A minibinder series against a putative Bacillales transcriptional regulator

The target was a putative transcriptional regulator from Bacillales, possibly one domain of the full protein. The site lay mainly along its C-terminal strands, with nearby helices and loops contributing.

Target sequence: MQIDKSLHIPLYRQVEQILEEKIISGQWEVGSQLPTEQELSDRFDVSTITVKRAVIELVNKGYLFRQRGKGTFVSGAAKEQDLNSIISLSTGSEQEHPHEMISFKYEAAGSEIAQKLRIDPEDEVIKIERLKVENNDPLALEYTYLPADKCQGLTPEMINNDLIFNILKNRFHIALNRAKVFIRPYILPSHQAKLLHVEPGTPVFEWERTTYTKQEDIIEFSKFYIRSDKEVYYTEVQL

Starting 69-residue binder: MKVVIYYQIIRGELPVTVVIYGDDAIITETIDADGATVTEVSAKNGRLPFKITQKDNEAIVEFFFPDDN

Modelled complex:
């Protein structure tokens, strides 16, 4: 396919179609870097403004992503999985992702968790460790910390049978406001990598969540280590 | 209006892609004082904008719970 300046189709749409076809056909592989906008401008004999517009349209469609200072890359949108079910971001009638309970215990918060929860290091927390699975394949390793004094009577059976945010809301009558999430790539230590069936040195998502009540108290801190090597994950927000 | 956020790790980097479904979205991209890219998406008559902050190889996102859940 090539640019034809005599057509009624705008040049940016023609560039967009050519690039899209290269992505869909696999000529440009997921994660590969596109030629620069100048290189594309030269190849297609169109303005860089035309190329920029075409690239923006493909980014808006989810075929490409841009990293500032790094370039434009092919997205892996074809293998999408809903992250909300894995990390339990939702409430209501949604079901918990299949999982194995590794541990459920009370312990002193310690300095790091106390800072995250805004409590004293000697205060007690409930520490929940779970492995999220899909068809017996591990997907995510979860560590959840709750202030024990606000979640009295929480049991492993409750955690196994419902979403944590449903339990907080409906069982403990806690008014949830927002969850702040910090996301980065992370290289797991060997024992955690083995639990996730991840080759050493392979990055995973580190996903840290802090959950605030309507009073802006912190009710929950969690860390998830989520496999990144097979799927693209997404979350949705209704505005 | 719906915003979908895609998360990937490619070449050790954390690309985060924001896709908007719906009419009349207002999208802005700015650089804050720390050099982070801030992307905001709002509806014309909408509530507080959705915001994602990206710097280096890290991202920060906030999710809000509905008032009646």
């Amino acid at each position: 396919m090539q640019i034809d300046k005599s057509l009624h189709i705008p040049l940016y749409r023609q560039v967009e179609q050519i690039l899209e076809e290269k992505i869909i056909s696999g000529q440009w592989e997921v994660g590969s870097q596109l030629p620069t906008e100048q290189e594309l401008s030269d190849r297609f004999d169109v303005s860089t403004i035309t190329v920029k517009r075409a690239v923006i349209e493909l980014v808006n469609k989810g075929y490409l992503f841009r990293q500032r200072g790094k370039g434009t890359f092919v997205s892996g949108a074809a293998k999408e999985q809903d992250l909300n079910s894995i990390i339990s971001l939702s409430t209501g009638s949604e079901q918990e992702h299949p999982h194995e309970m590794i541990s459920f215990k009370y312990e002193a918060a310690g300095s790091e968790i106390a800072q995250k929860l805004r409590i004293d290091p000697e205060d007690e927390v409930i520490k929940i460790e779970r492995l999220k699975v899909e068809n017996n394949d591990p997907l995510a390793l979860e560590y959840t910390y709750l202030p024990a004094d606000k979640c009295q009577g929480l049991t492993p059976e409750m955690i196994n049978n419902d979403l944590i945010f449903n339990i907080l809301k409906n069982r403990f009558h806690i008014a949830l406001n927002r969850a702040k999430v910090f996301i980065r790539p992370y290289i797991l230590p060997s024992h955690q990598a083995k639990l996730l069936h991840v080759e050493p040195g392979t990055p995973v998502f580190e996903w840290e969540r802090t959950t605030y009540t309507k009073q802006e108290d912190i009710i929950e801190f969690s860390k998830f280590y989520i496999r990144s090597d097979k799927e693209v994950y997404y979350t949705e927000v209704q505005l | 209006m719906k915003v979908v956020i895609y998360y990937q790790i490619i070449r050790g980097e954390l690309p985060v892609t924001v896709v908007i479904y719906g009419d009349d979205a207002i999208i802005t991209e700015t650089i804050d004082a720390d050099g982070a890219t801030v992307t905001e998406v709002s509806a014309k008559n909408g509530r507080l904008p959705f915001k994602i902050t990206q710097k280096d190889n890290e991202a920060i996102v906030e999710f809000f719970f509905p008032d009646d859940n």

Each variant was ranked against the running best. All structures and binding effects were computed rather than measured.

Trial 1 made Ile5His/Arg11Tyr/Val19Gln. Ile5, in the binder's first strand, had paired its backbone with target Thr235. Loop residue Arg11 had contacted target Gly31 and Phe73, and Val19, in the second strand, had grazed target Val59 and Asn60. Once these substitutions were introduced, the predicted interaction weakened greatly, and they were dropped. No reliable pose remained. Polar replacements may have disturbed the strands, but no single substitution could be blamed.

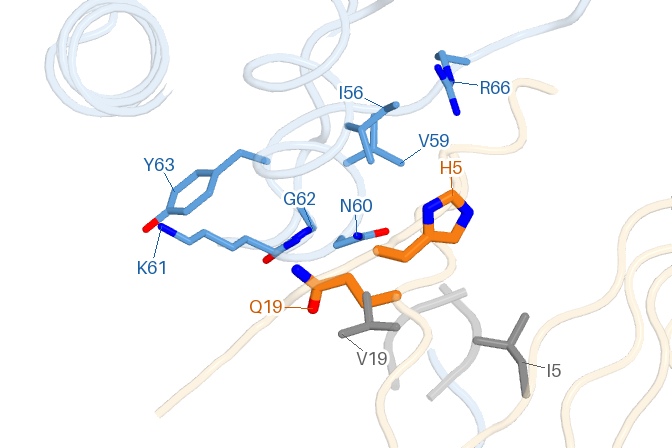
Val19Gln and Ile5His are overlaid on the earlier pose near target Val59, Asn60 and Tyr63, with old side chains gray, new ones orange and target residues blue. Each close-up shows one of several predicted models, with close polar atoms joined by dashes; only those that persist from model to model count as bonds in the text.

Trial 2 made Arg11Thr/Val41Met/Val61Phe. Arg11 had hydrogen-bonded to the backbone of target Gly31, Val41 in the fourth strand had brushed target Leu239, and Val61 in the sixth had paired with target Val181. This variant had lower predicted affinity than the running best and was set aside. Thr11 and Met41 made no lasting contact. Phe61 kept the backbone pairing, but binder Phe63 shifted from target Val181 toward Ala179. Crowding by the added ring was one possible cause.

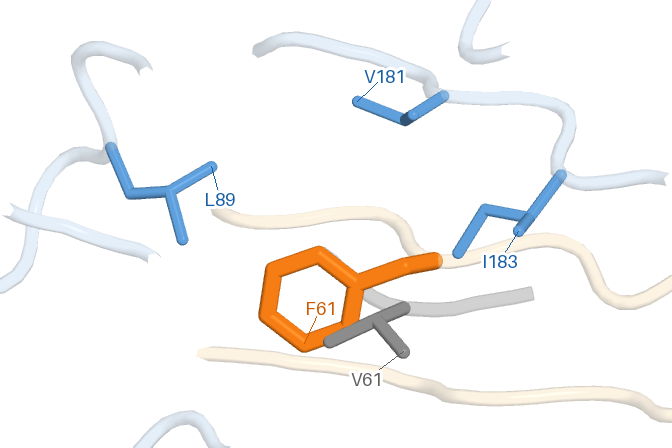
Val61Phe is shown with target Leu89, Val181 and Ile183.

Trial 3 made Tyr7Ala/Asn57Thr/Asp67Pro. Tyr7, in the first strand, had nestled among target Leu83, Ile183, Phe205, Trp207 and Tyr234 and hydrogen-bonded to Thr235. In the binder's loops, Asn57 had touched target Pro185 and Asp67 had formed a salt bridge with target Lys214. The substitutions reduced predicted affinity and were not kept. Ala7 retained only its backbone bond to target Tyr233, Thr57 still touched Pro185, and the salt bridge disappeared. Emptying the hydrophobic pocket probably hurt, although its effect was not isolated.

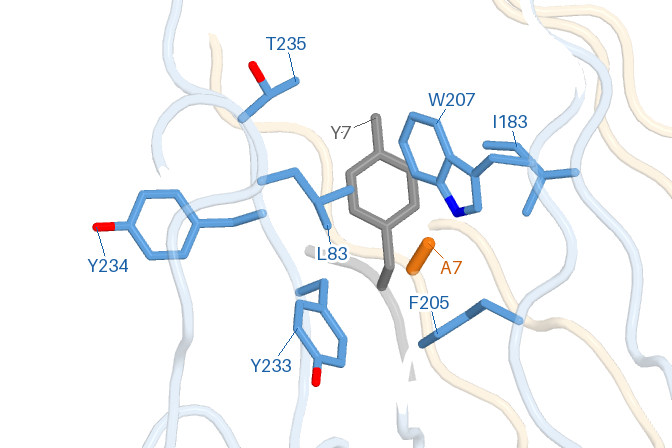
Tyr7Ala is shown with target Leu83, Ile183, Phe205 and Trp207.

Trial 4 made Tyr6Phe in the first strand, where the tyrosine had rested against target Glu80, Val232 and Tyr234. The computed effect on binding was essentially null, so the start remained the running best. Phenylalanine kept the same neighbors, suggesting that the hydroxyl added little in this pose.

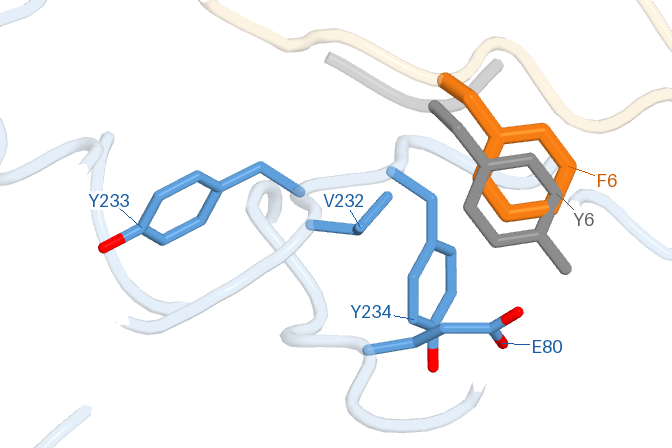
Tyr6Phe is shown with target Glu80, Val232 and Tyr234.

Trial 5 made Ile9Leu, farther along that strand, where isoleucine had contacted target Pro185, Pro203, Val204, Phe205 and Ser228. With leucine in place, the modelled interaction persisted about as before, and Ile9 stayed. Leucine reached all but Val204, so this largely nonpolar patch seemed to accept either shape.

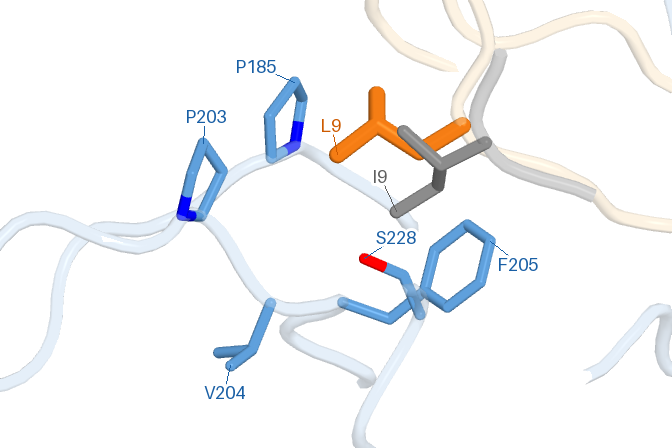
Ile9Leu is shown with target Pro185, Pro203, Val204 and Phe205.

Trial 6 made Gln8Val, also in the first strand. The glutamine had hydrogen-bonded to target Ser75 and leaned on Val232. The variant's predicted affinity was similar to that of the running best, which stood. Valine lost the hydrogen bond and only skimmed target Phe205 and Val232. Either those glutamine contacts mattered little or valine's preference for strands offset their loss.

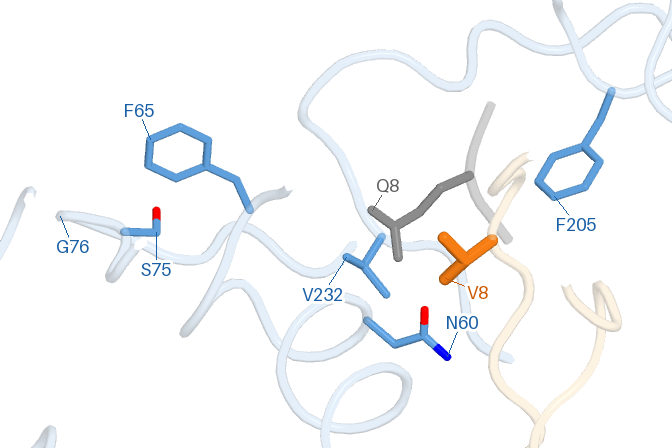
Gln8Val is shown with target Ser75, Phe205 and Val232.

Trial 7 made Tyr7Gln, replacing the ring that had sat among target Leu83, Ile183, Phe205 and Trp207. The substitution sharply reduced predicted affinity and was discarded. The binder could no longer be placed with confidence. Glutamine can form hydrogen bonds, but it presumably lacked the broad nonpolar surface needed to fill this pocket.

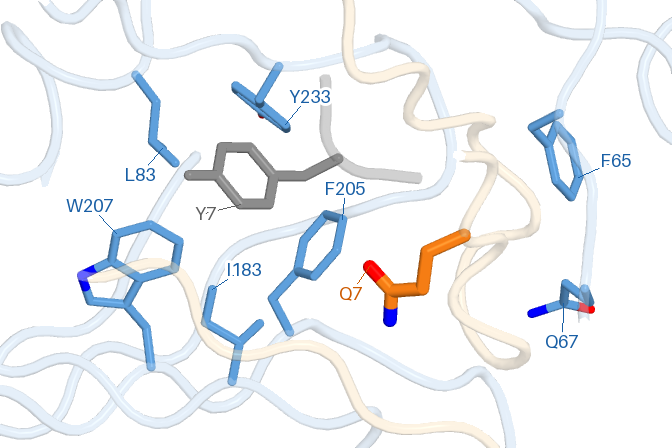
Tyr7Gln is overlaid on the earlier pose with target Leu83, Ile183, Phe205 and Trp207.

Trial 8 made Tyr7Arg at the same pocket, where tyrosine had also hydrogen-bonded to target Thr235. Its computed effect was strongly unfavorable, and Tyr7 was retained. Again there was no dependable pose. Arginine is long, but burying its charge among hydrophobic side chains was probably costly.

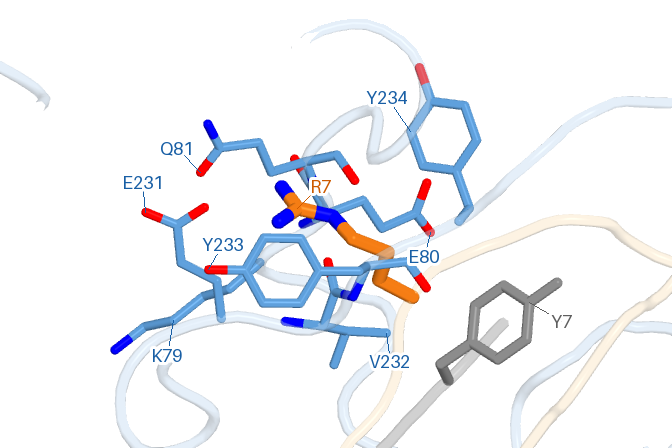
Tyr7Arg is overlaid on the earlier pose with target Glu80, Val232, Tyr233 and Tyr234.

Trial 9 made Pro15Val in the second strand, where proline had lain against target Phe65. Once valine was introduced, the predicted interaction strengthened, and this variant became the running best. Val15 itself only grazed target Met1 and Glu21. However, binder Ile10 left target Gly31 and Phe65 for Met1 and Glu21, and binder Tyr6 gained a hydrogen bond to target Glu80. Valine restores a backbone NH and suits strands, so it may have helped indirectly, by letting the neighboring segment settle differently.

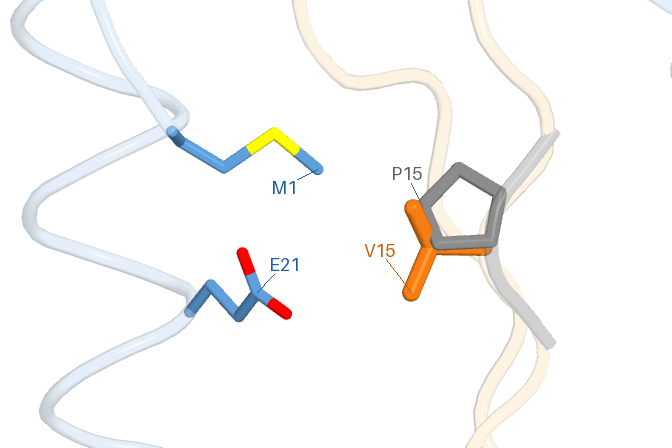
Pro15Val is shown with target Met1 and Glu21, the old binder overlaid on the new pose.

Trial 10 made Ala43Leu/Asn57Leu/Phe63Arg. Ala43, in the fourth strand, had touched target Leu239, and Asn57 had touched target Pro185. Phe63, in the sixth strand, had sat against target Leu89, Val181 and Thr235 while pairing with Ala179. Predicted affinity was far lower than for the running best, and the variant was dropped. Its pose was too uncertain to assign contacts. Charge in the nonpolar site of Phe63 was a plausible cause, though either leucine could have contributed.

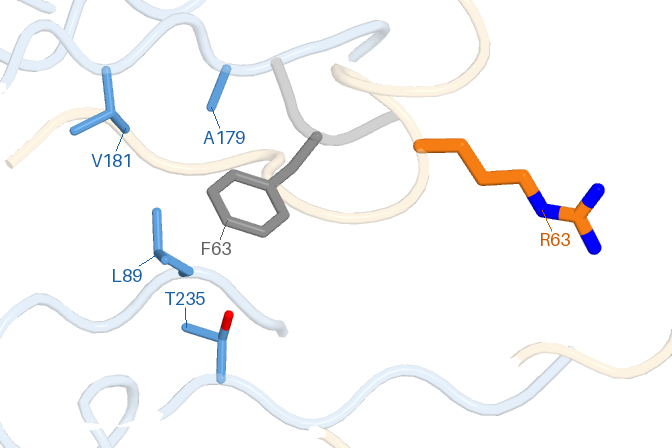
Phe63Arg is overlaid on the earlier pose with target Leu89, Ala179, Val181 and Thr235.

Trial 11 made Met1Gly/Ile20Pro/Ser42Arg. The binder's Met1 had rested on target Leu239 and paired with its backbone. Ile20, in the second strand, had made no consistent contact, and Ser42, in the fourth, had brushed that same leucine. Together the substitutions enhanced predicted affinity and were carried forward. Gly1 kept the backbone bond without the side-chain packing, and neither Pro20 nor Arg42 steadily engaged the target. The contacts did not explain the gain.

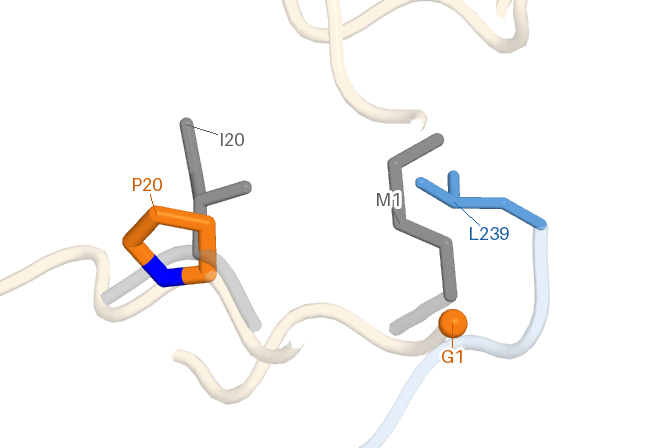
Met1Gly and Ile20Pro are shown with target Leu239.

Trial 12 made Val4Pro in the first strand, where valine had leaned on target Tyr234. The modelled effect on binding was unfavorable, so Val4 stayed. Proline only skimmed target Thr235 and Glu236, and binder Lys2 lost its salt bridge to Glu236. The constrained proline backbone probably distorted a strand that paired directly with the target.

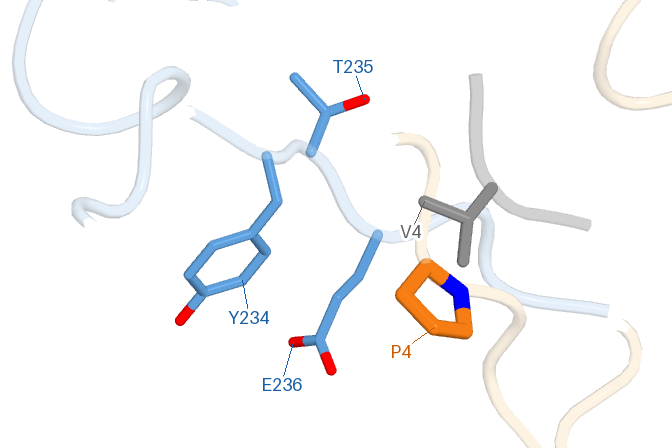
Val4Pro is shown with target Tyr234, Thr235 and Glu236.

Trial 13 made Arg11Tyr/Glu13Phe/Glu62Tyr. By then Arg11 lay against target Gln2, Ile3, Gln14 and Ile18, with hydrogen bonds to Gln2 and Gln17. Glu13, in the second strand, had grazed target Pro185, and Glu62, in the sixth, had formed a salt bridge with target Arg178. With these substitutions the predicted interaction weakened, and the running best stood. Tyr11 found no stable partner, and Phe13 remained peripheral. Tyr62 kept the packing against target Arg178 and Lys180 but lost the salt bridge. That basic patch may prefer an acid, although the trial did not separate the causes.

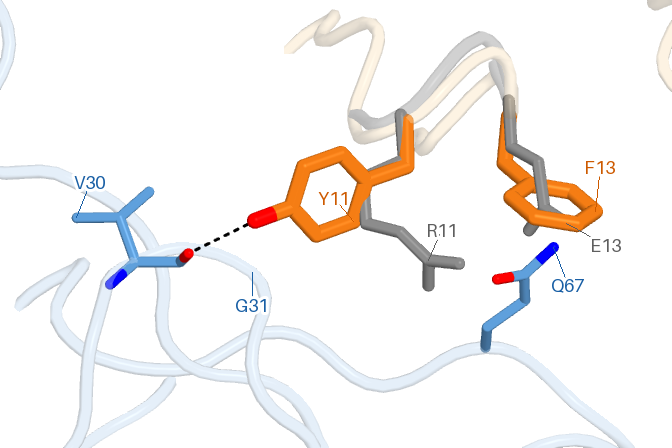
Arg11Tyr and Glu13Phe are shown with target Val30, Gly31 and Gln67, the old binder overlaid on the new pose.

Trial 14 made Arg11Asn, replacing the loop arginine that had reached target Gln2, Ile3, Gln14, Gln17 and Ile18. The substitution was roughly neutral for predicted affinity and was not adopted. Asn11 instead hydrogen-bonded to the backbone of target Gly31, binder Gln8 bonded to target Ser75, and binder Tyr6 picked up target Ala77 and Val232. These alternative contacts may have compensated for the arginine's.

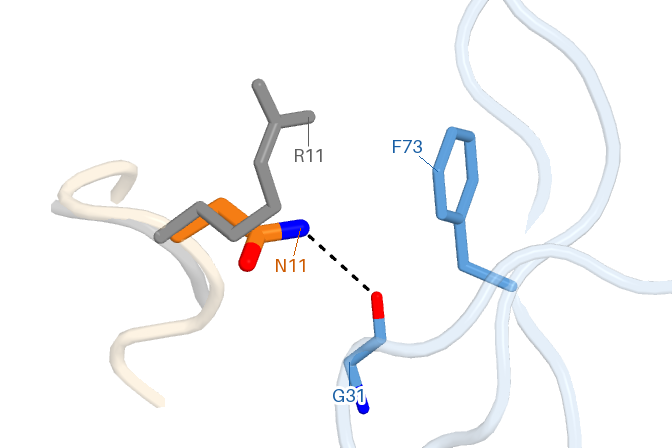
Arg11Asn is shown with target Gly31 and Phe73, the old binder overlaid on the new pose.

Trial 15 made Asn69Gln at the binder's C terminus, which had lightly touched target Lys169, Ala175, Leu176 and Lys214. The computed effect was unfavorable, and Asn69 stayed. Gln69 held no steady contact, and binder Lys2 lost its packing against target Glu236, while binder Ile5, Tyr6 and Phe65 gained contacts. These mixed changes offered no clear explanation.

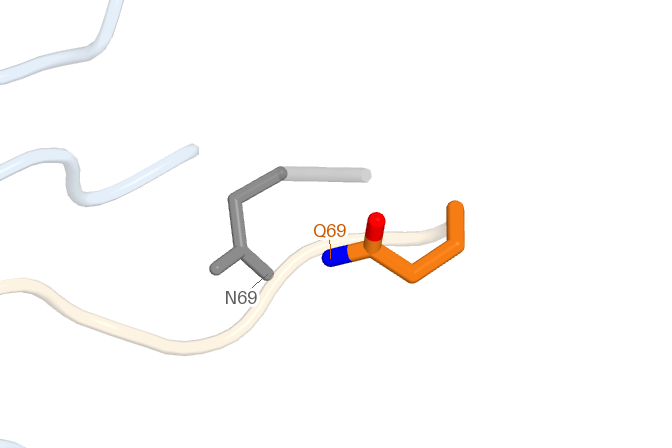
Asn69Gln is shown with the old binder overlaid on the new pose and no target residue near enough to draw.

The best design overall came from trial 11 and carried Met1Gly/Pro15Val/Ile20Pro/Ser42Arg. It ranked far above the start in predicted binding, with a confidently modelled interface.

Final sequence: GKVVIYYQIIRGELVVTVVPYGDDAIITETIDADGATVTEVRAKNGRLPFKITQKDNEAIVEFFFPDDN

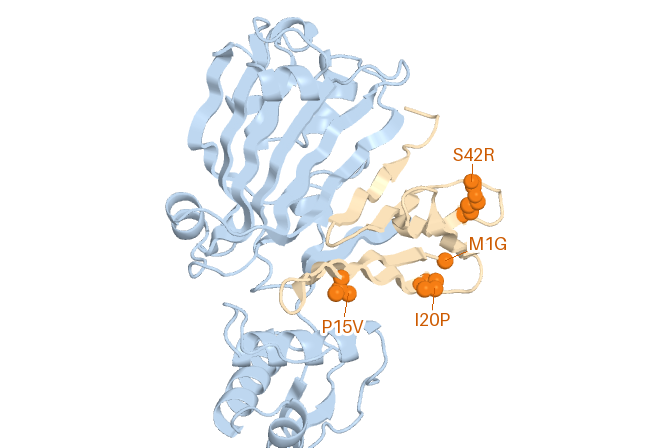
The final complex is shown with the target pale blue, the binder pale orange and side chains that differ from the start as orange spheres.

The predictions favored a binder that paired two strands with the target: binder positions 1, 3, 5 and 7 along target Leu239 to Tyr233, and positions 59, 61, 63 and 65 along target Ile183 to Asn177. The clearest side-chain preference was for tyrosine at binder position 7, in the pocket lined by target Leu83, Ile183, Phe205 and Trp207. On the binder, position 6 accepted tyrosine or phenylalanine, position 9 isoleucine or leucine, position 8 glutamine or valine, and position 11 arginine or asparagine, while position 15 favored valine over proline.

Support for keeping binder Phe63, a small Val61 and the acids Glu62 and Asp67 came only from combined substitutions, and binder Phe65 packed broadly but went untested. The predictions argued against glutamine or arginine at position 7, glutamine at position 69, and proline at position 4, within a strand paired to the target.